Mutations in a nanobody designed against ClpS

The starting design is a nanobody modelled against ClpS, a Clp protease adaptor from Cytophagia, and lies across a largely helical face of the target. The target sequence may represent just one domain of the protein. All structures and effects described here are predictions, and none rests on a binding measurement.

Target sequence: MRLSYKEQESVDVLEEVVEEDLCDLVVFNDDVNTFEHVINILMKVCKHSAEQAEQCTLLIHYKGKCTVKHGSFTELRPMCESILDAGITATVM

Starting nanobody: QVQLQESGGGLVQPGGSLRLSCAASGTGANLSYMGWYRQAPGKERELVASIVGGGLTLYAESVEGRFTISRDNVKNTLYLQMNSLKPEDTAMYYCRDENTLSWGQGTQVTVSS

Numbering is sequential along each chain rather than by an antibody scheme, and residues belong to the nanobody unless assigned to the target. Tyr33 in CDR1 and Glu98 and Asn99 in CDR3 meet target Phe35 and Glu36. CDR2 covers target Glu54, Gln55 and Leu58, while framework residues Tyr37, Leu47, Ala60 and Glu61 lie against target His61 and Tyr62. Each round mutates the best design so far, called the parent, and is compared with it.

Round 1 combines Tyr33Arg and Leu56Asp. Tyr33 packs against target Phe35, Glu36 and Ile39, and Leu56 against target Gln55 and Leu58. The variant ranks worse and has no reliable pose. Both mutations put charge into packed positions, a plausible cost that cannot be divided between them.

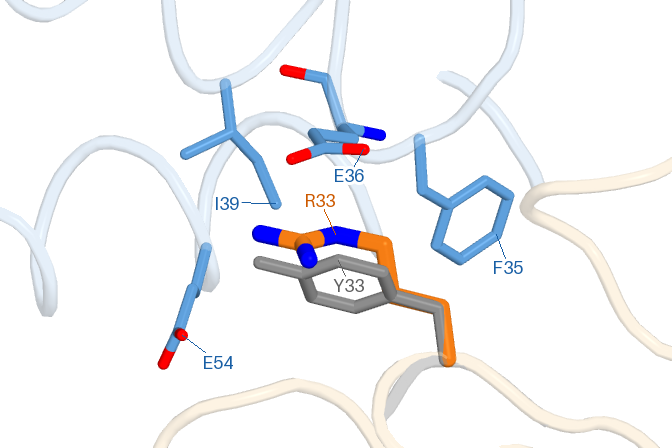
Tyr33Arg laid onto the parent's pose near target Phe35, Glu36, Ile39 and Glu54, with the old side chain gray, the new one orange and target residues blue. In every panel, a dashed line is a polar contact in that particular model; the text goes by what most predictions agree on, which may be fewer bonds.

Round 2 changes the same two packing residues, with Tyr33Leu and Leu56Arg. The calculation disfavors the pair and cannot place the variant with confidence. Leucine may be a poor substitute for a flat ring, or arginine for a compact nonpolar group.

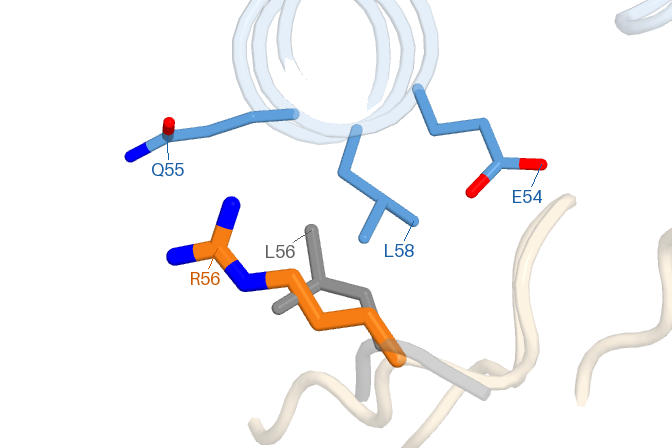
Leu56Arg laid onto the parent's pose beside target Glu54, Gln55 and Leu58.

Round 3 introduces Gly53Arg and Gly54Ser in CDR2. Gly53 only grazes target Glu54, to which the backbone of Gly54 hydrogen-bonds. Together they are predicted to stabilize the complex, and the variant becomes the parent. Ser54 keeps the backbone bond and adds a side-chain bond to target Glu54, while Arg53 brushes target Glu36 and Glu54. The added bond and a positive charge near acidic residues may both help.

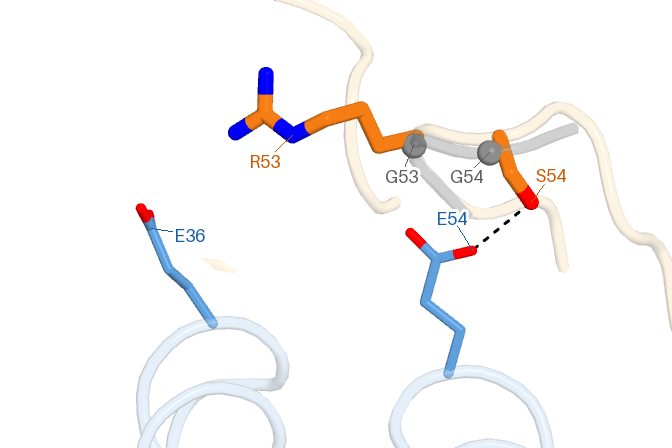
Gly53Arg and Gly54Ser with target Glu36 and Glu54.

Round 4 pairs Val52Lys with Arg96Asp. Val52 sits among target Phe35, Glu54 and Leu58, whereas Arg96 lightly touches target Asp31 and His61. The result ranks far worse, with no dependable pose. Lysine probably fits the mostly nonpolar site badly, and Asp96 could repel target Asp31.

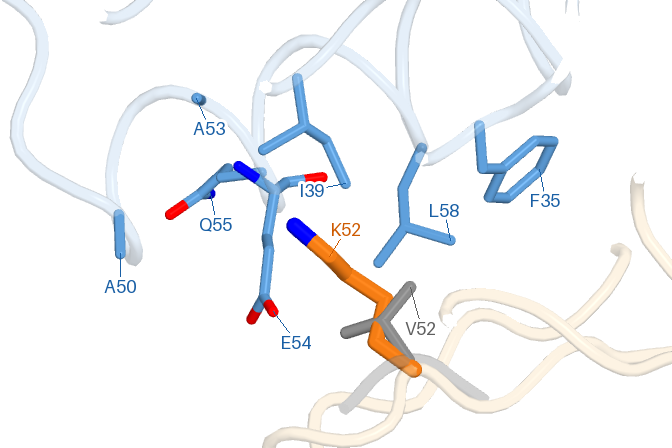
Val52Lys laid onto the parent's pose among target residues including Phe35, Glu54 and Leu58.

Round 5 combines Val52Lys with Glu98His. Besides the valine's packing, this involves Glu98, which rests on target Phe35 and shares a backbone-to-backbone hydrogen bond with it. Binding is predicted to be severely impaired, and the pose is again uncertain. The shared lysine is the natural suspect, although it is never tested alone.

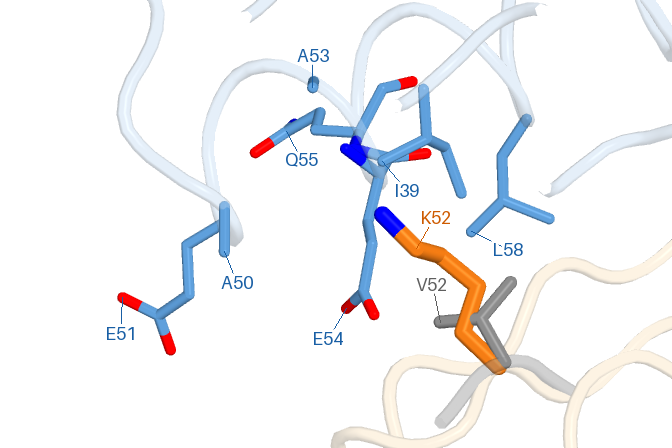
Val52Lys laid onto the parent's pose near target Ile39, Glu54, Gln55 and Leu58.

Round 6 makes the single mutation Glu98Asn at that contact with target Phe35. The variant is expected to be a stronger binder and is carried forward. Asn98 keeps both the backbone bond and the packing, so these contacts do not explain the gain. Shedding a negative charge against an acidic target may be responsible.

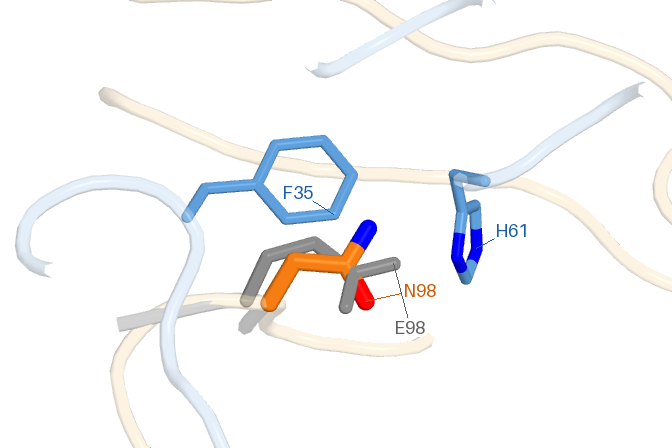
Glu98Asn with target Phe35 and His61.

Round 7 tests Arg53Tyr and Ser54Tyr. In the current parent, Arg53 forms a salt bridge with target Glu36, and Ser54 hydrogen-bonds to target Glu54. The pair is predicted to destabilize the complex greatly. Tyr53 merely skims target Glu54, and Tyr54 packs on target Ala50 and Glu54. The salt bridge and hydrogen bonds are gone, and ring packing apparently does not make up for them.

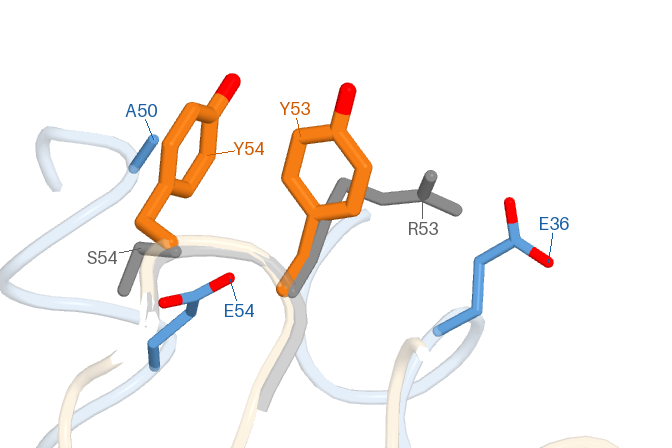
Arg53Tyr and Ser54Tyr with target Glu36, Ala50 and Glu54.

Round 8 applies Arg53Leu and Asn98Val, replacing the salt-bridge partner of target Glu36 and the residue bonded to target Phe35. A much weaker binder is expected, and no trustworthy pose emerges. Leucine cannot pair with a carboxylate, and the branched valine may disturb the CDR3 backbone.

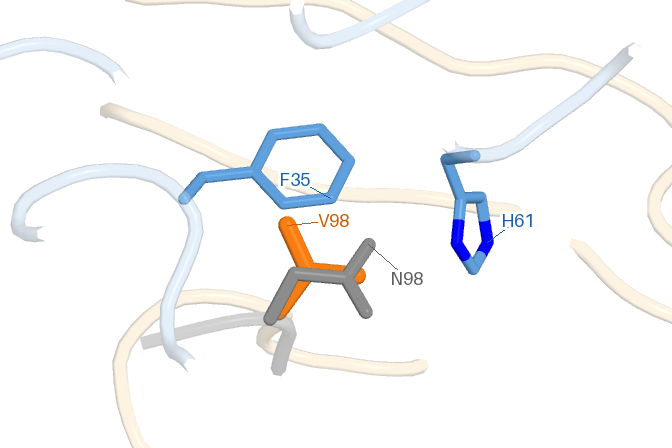
Asn98Val with target Phe35 and His61.

Round 9 brings in Leu58Phe and Tyr59Arg. The nanobody's Leu58 packs on target Leu58 and Tyr62, and Tyr59 makes marginal contact with target Tyr62. This variant ranks far below the parent. Both new residues keep the same partners, so the contacts leave the drop unexplained, though the larger ring may fit less well.

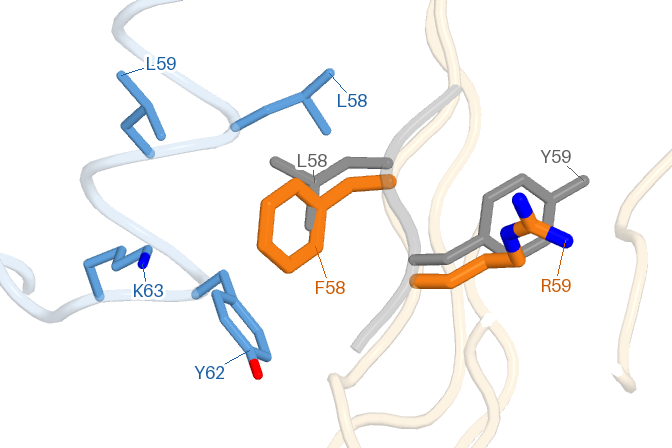
Leu58Phe and Tyr59Arg with target Leu58, Leu59, Tyr62 and Lys63.

Round 10 examines Tyr33Arg alone, removing the ring that lies on target Phe35, Glu36 and Ile39. The calculation strongly disfavors it and finds no convincing pose. Arginine here is thus damaging by itself despite the nearby glutamate, probably because a long, flexible side chain replaces ring packing poorly.

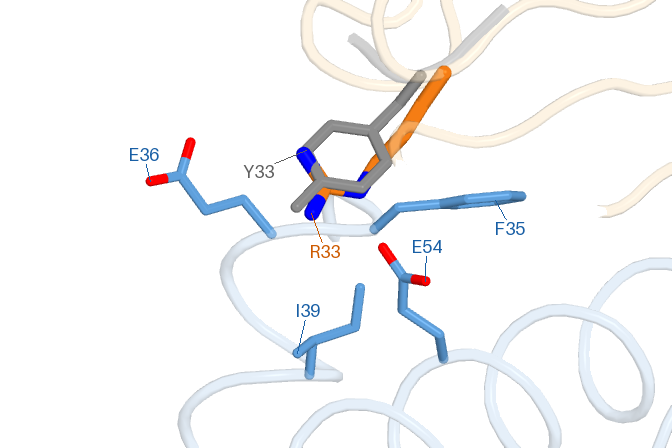
Tyr33Arg with target Phe35, Glu36, Ile39 and Glu54.

Round 11 makes Ser50Thr, at a CDR2 residue in faint contact with target Phe35 and Leu58. The ranking is essentially unchanged, and the parent is retained. Thr50 lightly touches target Leu58 and His61, suggesting that an extra methyl group fits but adds little.

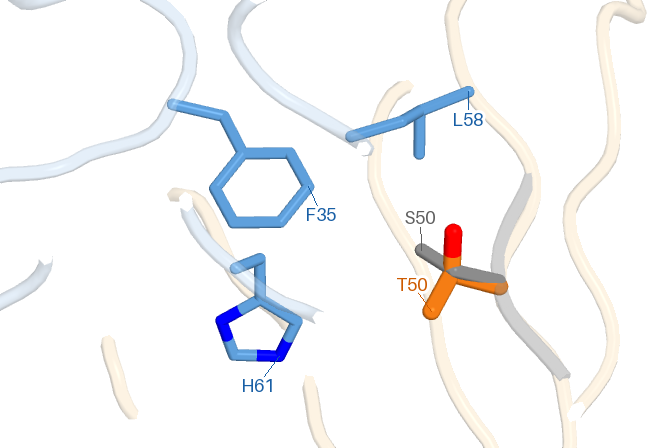
Ser50Thr with target Phe35, Leu58 and His61.

Round 12 places Ser50Tyr at the same lightly contacting position. It is predicted to impair binding sharply, and the pose becomes unreliable. A space that accepts serine or threonine is probably too small for an aromatic ring.

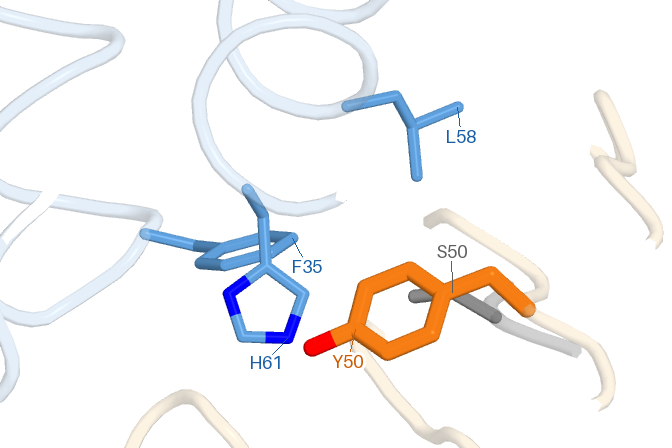
Ser50Tyr with target Phe35, Leu58 and His61.

Round 13 joins Ser50Gly to Val52Pro, altering both that serine and the valine packed among target Phe35, Glu54 and Leu58. The variant ranks much worse and cannot be placed reliably. Glycine loosens a backbone and proline constrains it, so either could distort CDR2.

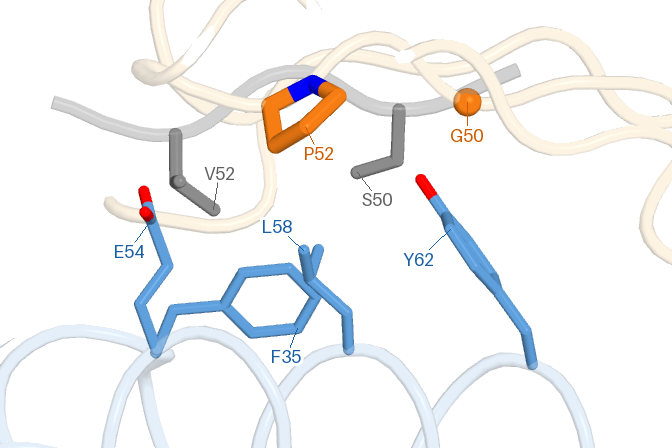
Ser50Gly and Val52Pro with target Phe35, Glu54, Leu58 and Tyr62.

Round 14 combines Leu56Thr and Asn98Thr. Leu56 now packs on target Glu54, Gln55 and Leu58, and Asn98 holds the backbone bond to target Phe35. A large destabilization of the complex is predicted. Thr56 hardly reaches target Glu54 and Leu58, while Thr98 still packs on target Phe35 but loses the bond. Either loss could matter, and the second recalls the branched valine of round 8.

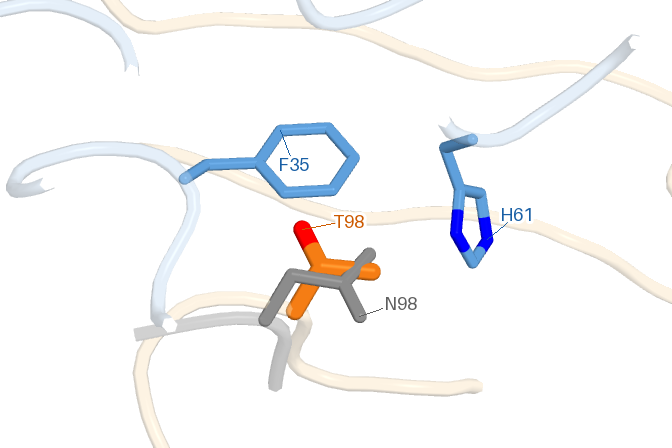
Asn98Thr with target Phe35 and His61.

Round 15 tests Asn98Phe alone, again at the contact with target Phe35. The variant is expected to be a weaker binder. Phe98 keeps the backbone bond and packs on target Phe35 and His61, and Tyr33 gains packing on target Glu54, but Tyr37 loses its packing on target His61. The new ring seems to compete with an existing framework contact.

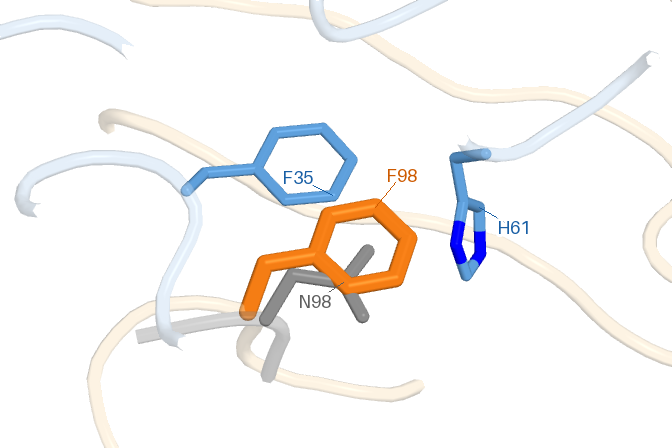
Asn98Phe with target Phe35 and His61.

Round 16 introduces Thr57Tyr and Leu58Ile. Thr57 grazes target Leu58, and the nanobody's Leu58 packs on target Leu58 and Tyr62. The calculation favors this pair, and both mutations enter the parent. Tyr57 remains peripheral, whereas Ile58 extends its packing to target Leu59. Elsewhere, Leu56 trades target Leu58 for target Glu51, and Tyr33 stops packing on target Glu36. A better fit of isoleucine to the nonpolar patch is plausible, but its effect is not isolated.

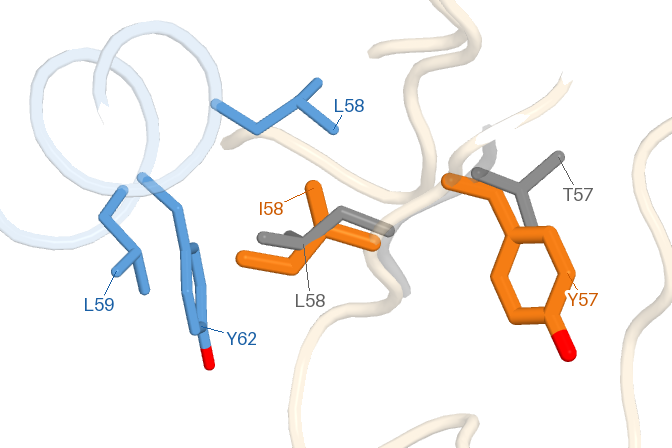
Thr57Tyr and Leu58Ile with target Leu58, Leu59 and Tyr62.

Round 17 makes Asn98Asp and Asn99Arg. Asn98 bonds to the backbone of target Phe35, and Asn99 to both the backbone and side chain of target Glu36. Predicted binding is greatly impaired, with no well-defined pose. Asp98 restores the charge removed in round 6, and arginine may be too long to reproduce the bonds of Asn99.

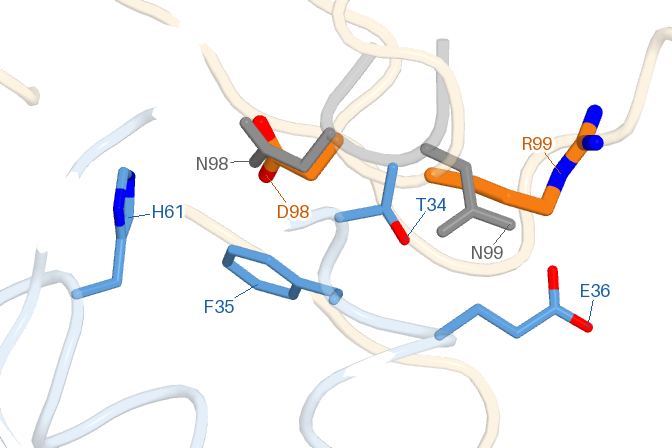
Asn98Asp and Asn99Arg with target Thr34, Phe35, Glu36 and His61.

Round 18 pairs Ser32Asp with Tyr33His. Ser32 has no stable target contact, and Tyr33 packs on target Phe35 and Ile39. The mutations are predicted to improve binding and are kept. His33 retains the packing on target Phe35, gives up target Ile39 and hydrogen-bonds to target Glu36, whose side chain no longer bonds to Asn99. A small polar ring may suit this boundary between aromatic and acidic residues. Asp32 makes no steady contact, though an indirect contribution cannot be excluded.

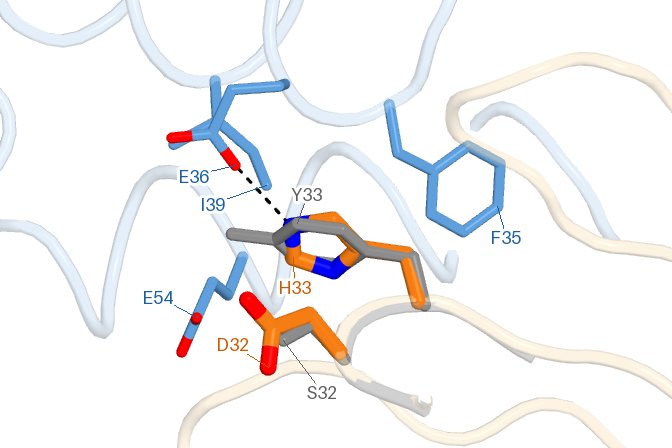
Ser32Asp and Tyr33His with target Phe35, Glu36, Ile39 and Glu54.

The round 18 design is the best overall, ranks far better than the start and has a confidently predicted interface. It carries Ser32Asp, Tyr33His, Gly53Arg, Gly54Ser, Thr57Tyr, Leu58Ile and Glu98Asn.

Final nanobody: QVQLQESGGGLVQPGGSLRLSCAASGTGANLDHMGWYRQAPGKERELVASIVRSGLYIYAESVEGRFTISRDNVKNTLYLQMNSLKPEDTAMYYCRDNNTLSWGQGTQVTVSS

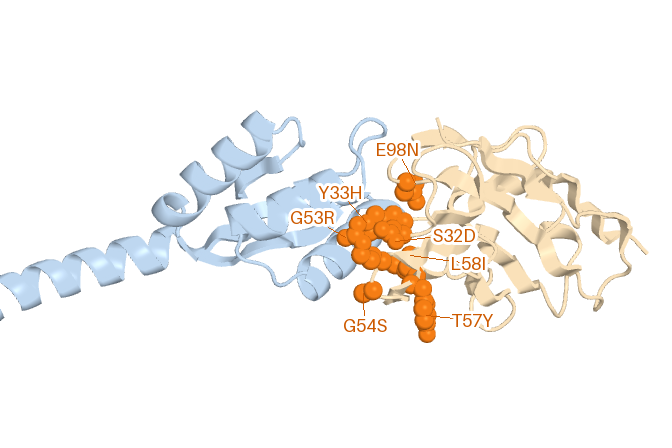
The final complex, with the target pale blue, the nanobody pale orange and side chains that differ from the start as orange spheres.

The predictions favor compact packing on this target's nonpolar residues and polar partners for its glutamates. Target Phe35 is met by a ring at position 33, valine at 52 and the small, neutral Asn98 with its backbone bond. Target Glu36 pairs with His33, Arg53 and, through its backbone, Asn99, while target Glu54 pairs with Ser54. Aliphatic side chains suit positions 56 and 58, with Leu56 on target Glu51 and Gln55 and Ile58 on target Leu58, Leu59 and Tyr62. Tyr37, Leu47, Ala60 and Glu61, never varied, hold target His61 and Tyr62, and Leu101 rests on target Val32 and Thr34.

The clearest things to avoid are arginine at 33, a large ring at 50, and glutamate or phenylalanine in place of Asn98. On the less certain evidence of paired mutations, the predictions also disfavor lysine or proline at 52, charged or shortened side chains at 56, phenylalanine at 58, valine or threonine at 98, and giving up the polar contacts of positions 53, 54 and 99.